The target here was an RNase H family protein from Lactobacillaceae, and the sequence shown may be only one domain of it. Enzymes of this family are best known for cutting the RNA strand of RNA–DNA hybrids. The binder was a 63-residue minibinder. Every structure and every change in binding described below was computed by a model that scores predicted interfaces; nothing was measured.

Target sequence: MIKLYTDAGINTNQNIAAISYYIDDNENQYEHSENVKSESNHYLEFLALKKALEYLKDKHSNDILLIFTDSKILYDSINKNYAKSFQNILDEIMALLKDYPDYFIKEIRDKQNNHAHMLVHKQIYSKYK

Starting binder sequence: MPDENDPAALVAYLRENGLPEEDVRYVATLVSVLSYFEGLPGDQEQVRRARRRAFRRIVRAAQ

Structure prediction before any mutation:
């Protein structure tokens, strides 16, 4: 089983955006954060998941994927396979998810997503020099 | 047949009935994932799919 936590954030005053993911595959933990082009907060949540799935593409197969997000729009969009404004990036995400025999998505509270949240926060703060 | 809400009993049942270890581990993982769901409508549909998949693996292996 692969547990995947994602988060995204933007400081609109400084125009600094970042995404993060945290992966626990029961043997190892992986974490990543990066600055990204400033977009809407909602789009960045999709982008975080897409980048995490791109990372996983060549590393894990035939395993159950459990996705945790504090984004209700991402959660709803994946469960419905519909995202009015974000359908193009959702289609890319759904194509990446086809490689898993089963995947699940869980909406969690932001304090339950603390690890991914802290990665985003640190990434944004590192630009404040 | 053991209770679907008792993963340890379900895993023991699958092993005692000679099911392949790959299927046993997969079903055990599906059951453990169900503990993360809270009964929201979207969560309920994912739970129902996981239970059907687990049950089909048990039935297929019992043939």
């Amino acid at each position: 089983m692969i547990k995947l936590y994602t988060d995204a954030g933007i400081n609109t005053n400084q125009n600094i955006a970042a995404i993060s993911y945290y992966i626990d595959d029961n043997e190892n933990q992986y974490e990543h954060s990066e600055n990204v082009k400033s977009e809407s907060n909602h789009y960045l949540e999709f982008l975080a998941l897409k980048k995490a799935l791109e990372y996983l593409k060549d590393k894990h197969s035939n395993d159950i994927l459990l996705i945790f997000t504090d984004s209700k729009i991402l959660y709803d969009s994946i469960n419905k396979n519909y995202a009015k404004s974000f359908q193009n990036i959702l289609d890319e995400i759904m194509a990446l998810l086809k490689d898993y025999p089963d995947y699940f998505i869980k909406e969690i509270r932001d304090k339950q997503n603390n690890h991914a949240h802290m990665l985003v926060h640190k990434q944004i703060y590192s630009k404040y020099k | 047949m053991p209770d679907e809400n008792d993963p340890a009993a379900l895993v023991a049942y699958l092993r005692e009935n000679g099911l392949p270890e790959e299927d046993v581990r997969y079903v055990a993982t599906l059951v453990s994932v169900l503990s993360y769901f809270e009964g929201l409508p979207g969560d309920q549909e994912q739970v129902r799919r996981a239970r059907r998949r687990a049950f089909r693996r048990i039935v297929r292996a019992a043939q």

In the predicted complex, the starting design met the target with its second and third helices. On helix 2, Y26 rested on target I64 and hydrogen-bonded to target D102. T29 touched M1 and I64, L30 sat against I64 and F104, and V33 covered M1 and F104. Further along, Y36 lay on L66 and F68, hydrogen-bonded to K3, and made a backbone hydrogen bond to K106, while F37 pressed on F104. On helix 3, D43 hydrogen-bonded to Y75 through both side chain and backbone and formed a salt bridge with K106. Q46 lay on F104, its side chain hydrogen-bonded to the backbone of I105. A50 also met F104, and R53 paired its positive charge with D102. So the target offered a greasy strip centered on I64, L66, F68 and F104, with charged and polar residues around it. This design was the first incumbent, the design each variant had to beat.

The first variant carried three replacements, Y26→K, A50→M and R53→N. Modelled in complex with the target, it was seemingly a weaker binder, and the incumbent stayed. Y26 and R53 had both engaged target D102, and A50 had sat on F104. The model could not place the variant with confidence, so its new contacts can't be read. Losing the arginine's charge opposite D102 may have hurt, but three changes came together and none can be blamed alone.

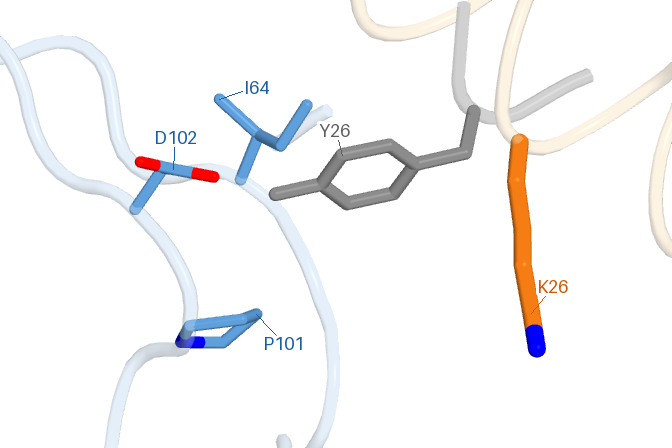
Y26→K, laid onto the earlier design's pose, near target residues I64, P101 and D102, with the old side chain in gray, the new one in orange and the target's residues in blue. Dashes in these pictures mark polar contacts in a single prediction; the text goes by what most predictions agree on, which may be fewer bonds.

Next came a single replacement, Y26→R. Introducing it gave a predicted decline in binding, so the incumbent held. The tyrosine had combined a ring on I64 with a hydrogen bond to D102. Arginine could in principle pair with that acid, yet no reliable pose emerged. The likely cost was the aromatic ring over the greasy I64.

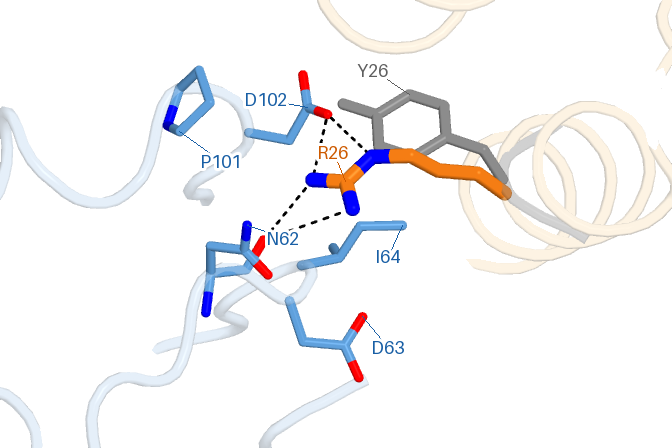
Y26→R, shown with target residues N62, D63, I64, P101 and D102.

One turn along the same helix, L30→R was tested alone. Carrying it, the binder was expected to attach to the target less firmly, and the incumbent was kept. L30 had been lodged between I64 and F104, both hydrophobic. The variant's placement was too uncertain to interpret, but a charged side chain probably suits such a spot poorly.

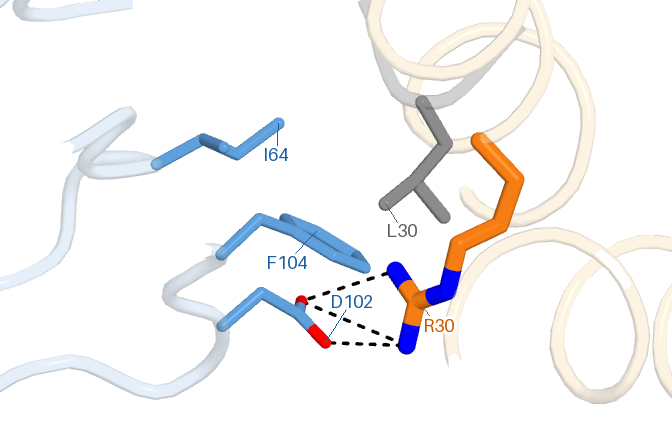
L30→R, shown with target residues I64, D102 and F104.

On helix 3, R53→W was likely a setback, by the model's estimate, and was not carried forward. R53 had formed a salt bridge with target D102. Tryptophan is large and aromatic but has no charge to offer an acid, which may be why it lost out. Its own contacts could not be read with any assurance.

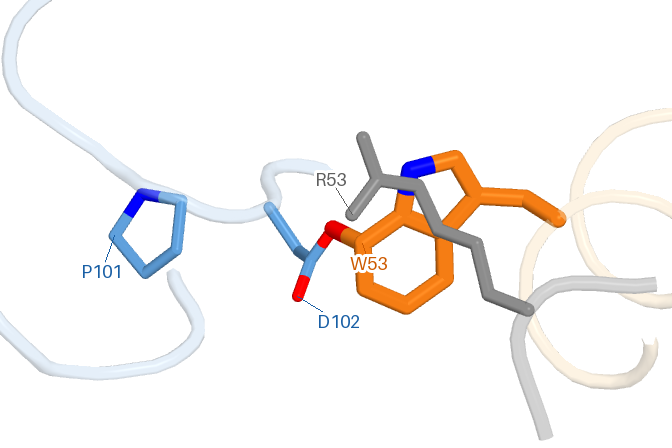
R53→W, shown with target residues P101 and D102.

Then three replacements were tried together, E4→L, L40→S and Q46→N; binding to the target rose by a wide margin, per the model. All three were carried forward in a new incumbent. The contacts do not make the gain obvious. Residue 4, in a loop, had no steady target contact before or after. L40 had only grazed Y75, and S40 lost even that. Q46 gave up its place on F104 and its hydrogen bond to the backbone of I105, and N46 merely brushed F104. Elsewhere, F37 reached I105 and V47 came to rest on F104, while D43 lost its salt bridge with K106 and R53 kept its salt bridge with D102 but no longer lay against it. The trio shares the credit for now.

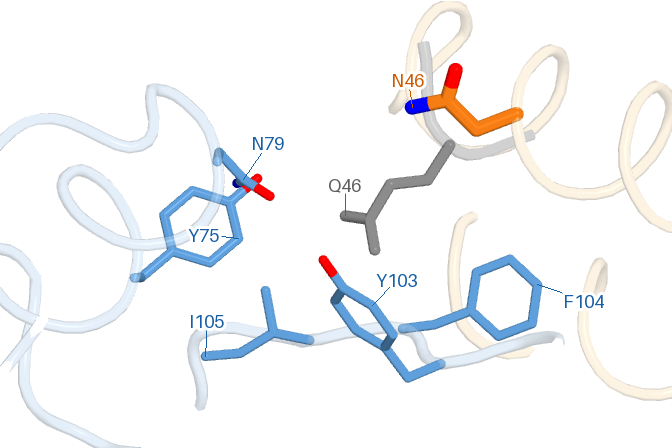
Q46→N, shown with target residues Y75, N79, Y103, F104 and I105.

The following entry was N46→Q, which restored the original residue while keeping L4 and S40. Relative to the incumbent, predicted binding deteriorated sharply. This is instructive, because Q46 regained a great deal: packing on N79, F104 and I105, and side-chain hydrogen bonds to N79 and the backbone of I105. Y26 also gained P101, and D43 regained its backbone bond to Y75, though V47 left F104. A richer set of contacts came with a poorer prediction, and the contacts don't say why. The comparison does isolate asparagine as the better choice at 46 in this background.

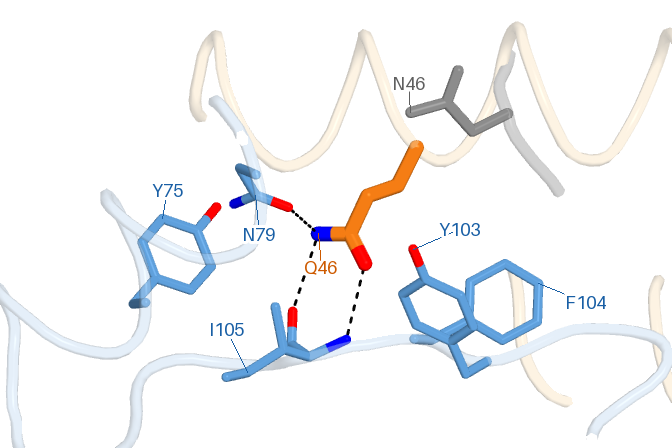
N46→Q, shown with target residues Y75, N79, Y103, F104 and I105.

Back at position 30, the L30→T variant, modelled in complex with the target, was seemingly a much weaker binder. The incumbent's L30 had sat on I64 and F104; T30 only skimmed I64. Y26 lost both I64 and its bond to D102, and T29 lost M1. New contacts from V33 to M1, and from Q44 to N79 and the backbone of I105, did not compensate. Threonine is smaller and more polar than leucine, so it probably filled the greasy site less well.

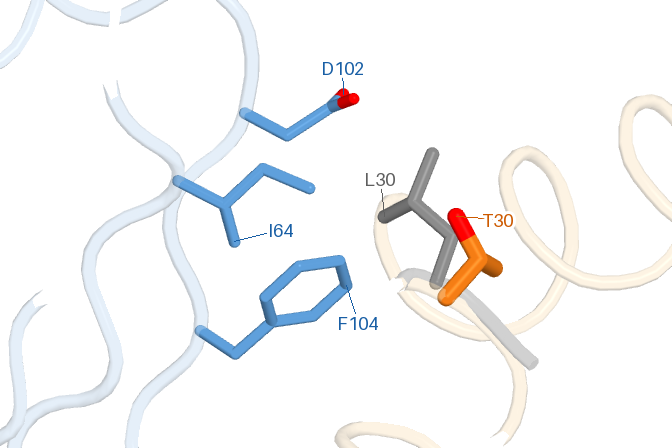
L30→T, shown with target residues I64, D102 and F104.

Introduce L30→K instead, and what came out was a large predicted decline in binding. The incumbent remained. The same leucine contacts with I64 and F104 were at stake, and the lysine variant had no trustworthy placement. As with arginine, a positive charge facing two hydrophobic residues was probably unfavorable.

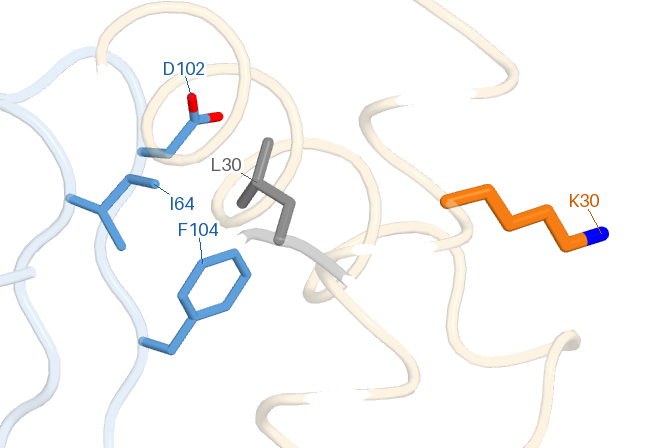
L30→K, laid onto the earlier design's pose, near target residues I64, D102 and F104.

Carrying Y36→E, the binder was predicted to attach to the target less firmly, and the change was dropped. Y36 had covered M1, L66 and F68 and made a backbone hydrogen bond to K106. E36 kept the backbone bond and L66, and gained a salt bridge with K3, but lost M1 and F68. The new charge pair seemingly did not repay the lost aromatic surface.

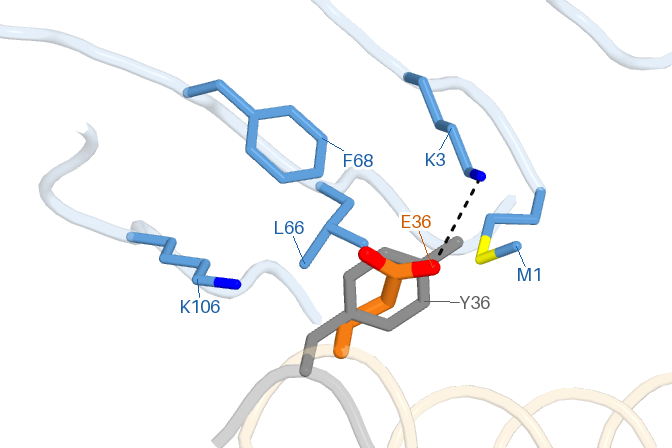
Y36→E, shown with target residues M1, K3, L66, F68 and K106.

V33→E was likely a serious setback, according to the model, and the incumbent stood. V33 had nestled against target F104. No dependable pose was available for E33, but placing a negative charge beside a phenylalanine is probably a poor exchange for a small greasy side chain.

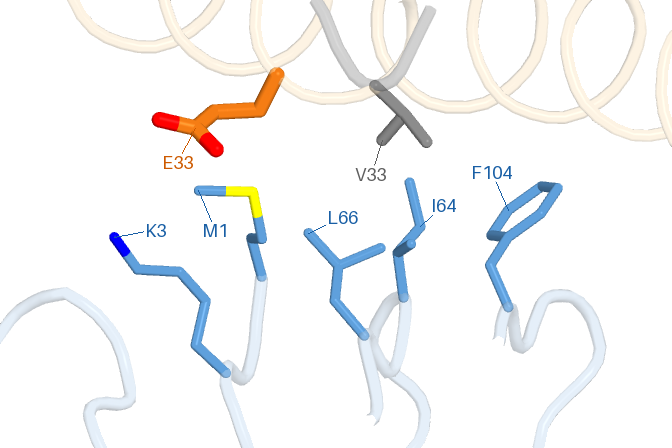
V33→E, shown with target residues M1, K3, I64, L66 and F104.

Another triple followed, L30→I, F37→D and R53→K; binding to the target dropped heavily, per the model. L30 had held I64 and F104, F37 had spanned L66, F104, I105 and K106, and R53 had bridged to D102. The variant's interface could not be resolved. Aspartate in place of a broad aromatic is a plausible source of trouble, but the set does not separate the three effects.

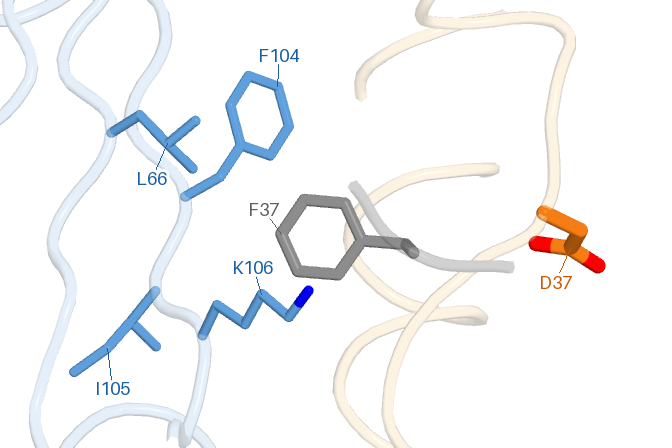
F37→D, laid onto the earlier design's pose, near target residues L66, F104, I105 and K106.

The entry after that combined L30→V, Y36→I and N46→Y. Relative to the incumbent, predicted binding was far worse. Here L30's contacts with I64 and F104, Y36's with M1, L66 and F68, and N46's light touch on F104 were all open to change, and the model gave no firm picture of what replaced them. Isoleucine is greasy but lacks tyrosine's ring, which may have mattered. The share of each replacement is unknown.

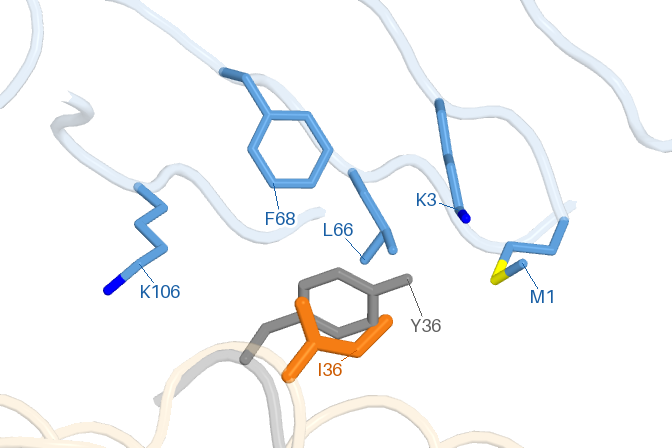
Y36→I, shown with target residues M1, K3, L66, F68 and K106.

The variant with R15→Q, Y26→R and N46→M, modelled in complex with the target, was seemingly a far weaker binder. This time the interface was readable. Residue 15, on helix 1, had no steady target contact either way. R26 stayed on I64, formed a salt bridge with D102 and hydrogen-bonded to the backbone of N62. M46 covered F104 and I105. L30 gained D102, and D43 regained its salt bridge with K106, while Y36 lost its backbone bond to K106 and V47 lost F104. The contacts do not account for so large a drop, nor do they single out a culprit.

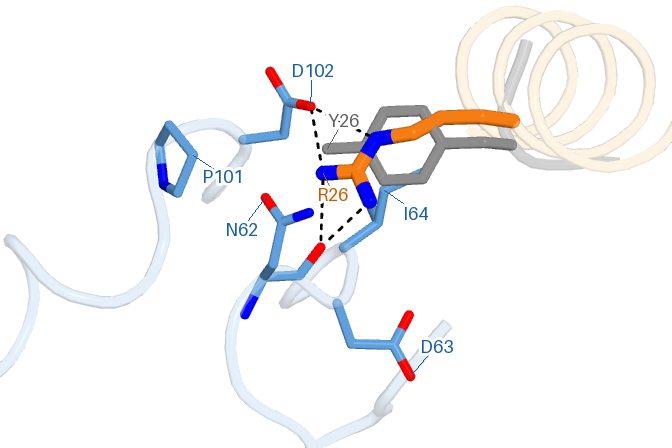
Y26→R, shown with target residues N62, D63, I64, P101 and D102.

Introduce Y26→W, V33→W and A50→K together, and the result was a large predicted decline in binding. Y26 had served I64 and D102, while V33 and A50 had both sat on F104. The new arrangement was too uncertain to describe. Two bulky tryptophans and a lysine may have been hard to fit where smaller side chains had been, but the replacements were not tested apart.

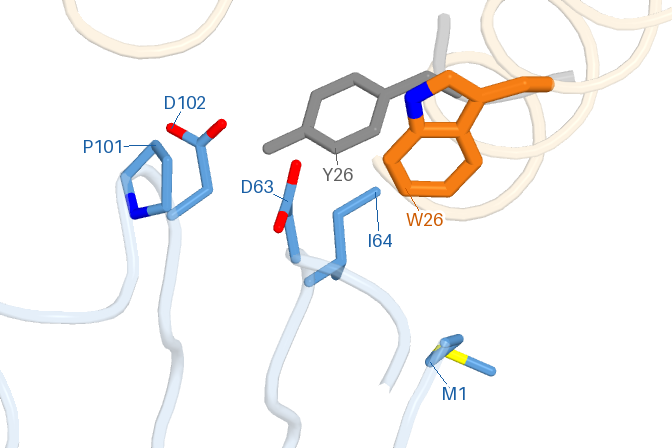
Y26→W, laid onto the earlier design's pose, near target residues M1, D63, I64, P101 and D102.

Carrying Y26→A, Y36→F and D43→E, the binder was expected to attach to the target much less firmly. Alanine removed the ring on I64 and the hydrogen bond to D102, a plausible loss. Phenylalanine kept a ring at 36, and glutamate kept the negative charge at 43, where D43 had hydrogen-bonded to Y75. With no confident model of the new interface, the blame stays shared.

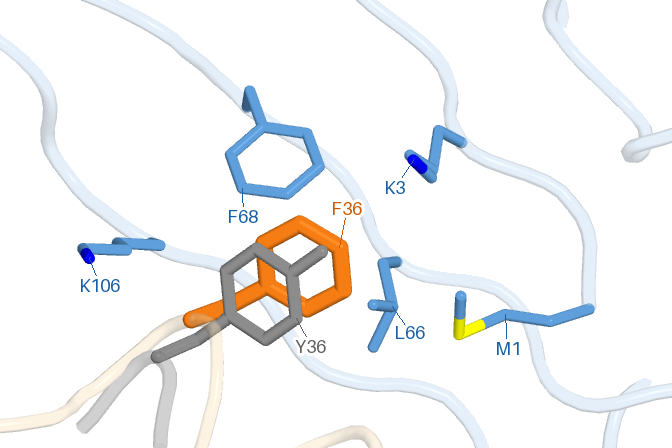
Y36→F, shown with target residues M1, K3, L66, F68 and K106.

Y26→F, Y36→M and F37→L were, as a set, likely a major setback in the model's view. All three new side chains are hydrophobic, so greasiness alone was evidently not enough. Phenylalanine lacks the hydroxyl that tyrosine has for polar contact, and positions 36 and 37 both lost their aromatic rings. Either could have contributed; the variant's pose was not clear enough to tell.

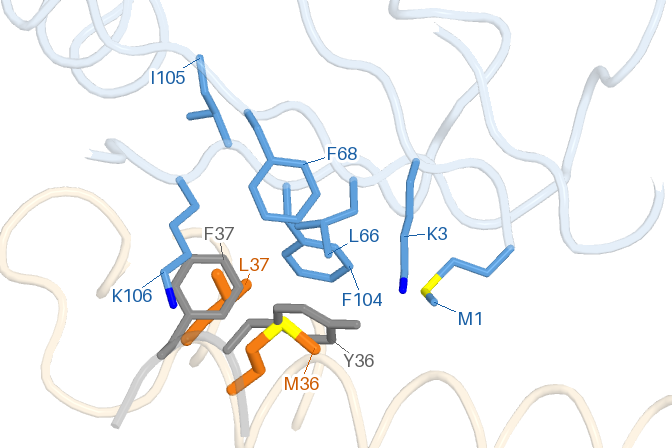
Y36→M and F37→L, shown with target residues M1, K3, L66, F68, F104, I105 and K106.

V33→A, Y36→R and R53→M were tried next as a group; binding to the target fell steeply, per the model. V33 had covered F104, Y36 had lain on M1, L66 and F68, and R53 had bridged to D102. The replacements trimmed one greasy contact, put a charge over another and removed the charge facing the acid. Any of these might have hurt, and no reliable pose helps to rank them.

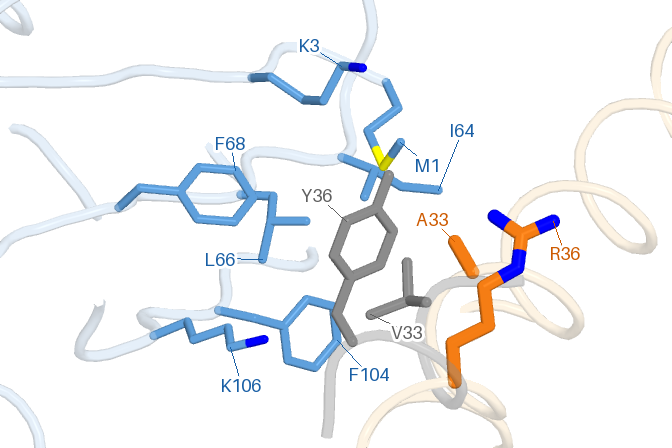
Y36→R and V33→A, laid onto the earlier design's pose, near target residues M1, K3, I64, L66, F68, F104 and K106.

The next entry was a single replacement on helix 3, R51→I. Relative to the incumbent, predicted binding improved, and I51 was carried forward. Neither R51 nor I51 had a steady contact with the target. The only listed gain was L30 coming to rest on D102 as well as I64 and F104. That change is small, and the contacts leave the reason for the improvement open.

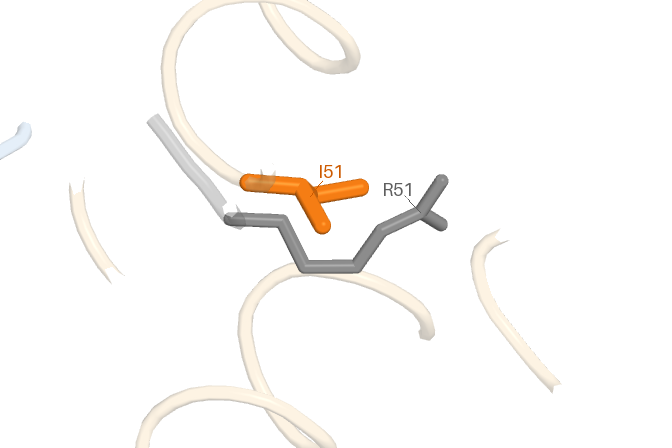
R51→I, with no target residue close enough to be drawn.

The overall best design was therefore the start plus E4→L, L40→S, Q46→N and R51→I, predicted to bind far better than the start.

Final binder sequence: MPDLNDPAALVAYLRENGLPEEDVRYVATLVSVLSYFEGSPGDQENVRRAIRRAFRRIVRAAQ

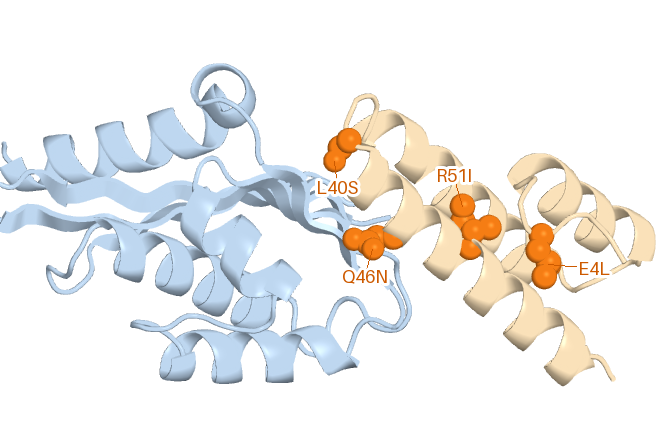
The whole final complex, with the target in pale blue, the binder in pale orange and the side chains that differ from the start as orange spheres.

What did this target want? The predictions favor a greasy, partly aromatic helix 2 against I64, L66, F68 and F104. Position 30 is the clearest case: leucine outdid arginine, lysine and threonine, each tested alone, while isoleucine and valine failed only in company. At 33, keep valine and avoid glutamate; alanine and tryptophan are less certain, having come with other changes. At 36, tyrosine beat glutamate directly, and no combination that replaced it did well. F37 also looks worth keeping, though it was never tested alone.

Around that strip, polar partners matter. Y26 offers both a ring for I64 and a hydrogen bond to D102, and arginine alone did worse there in the starting design. R53 suits the acidic D102, and tryptophan was a poor substitute; lysine there was tested only alongside other changes. D43, bonded to Y75, and the small A50, on F104, are sensible to retain, with the same caution. At 46, the predictions favor asparagine over glutamine despite its fewer contacts. Isoleucine at 51 helped without touching the target, while the separate effects of L4 and S40 remain unknown. The broader lesson is to protect the greasy core and its charge partners, and not to assume that more contacts mean a better predicted binder.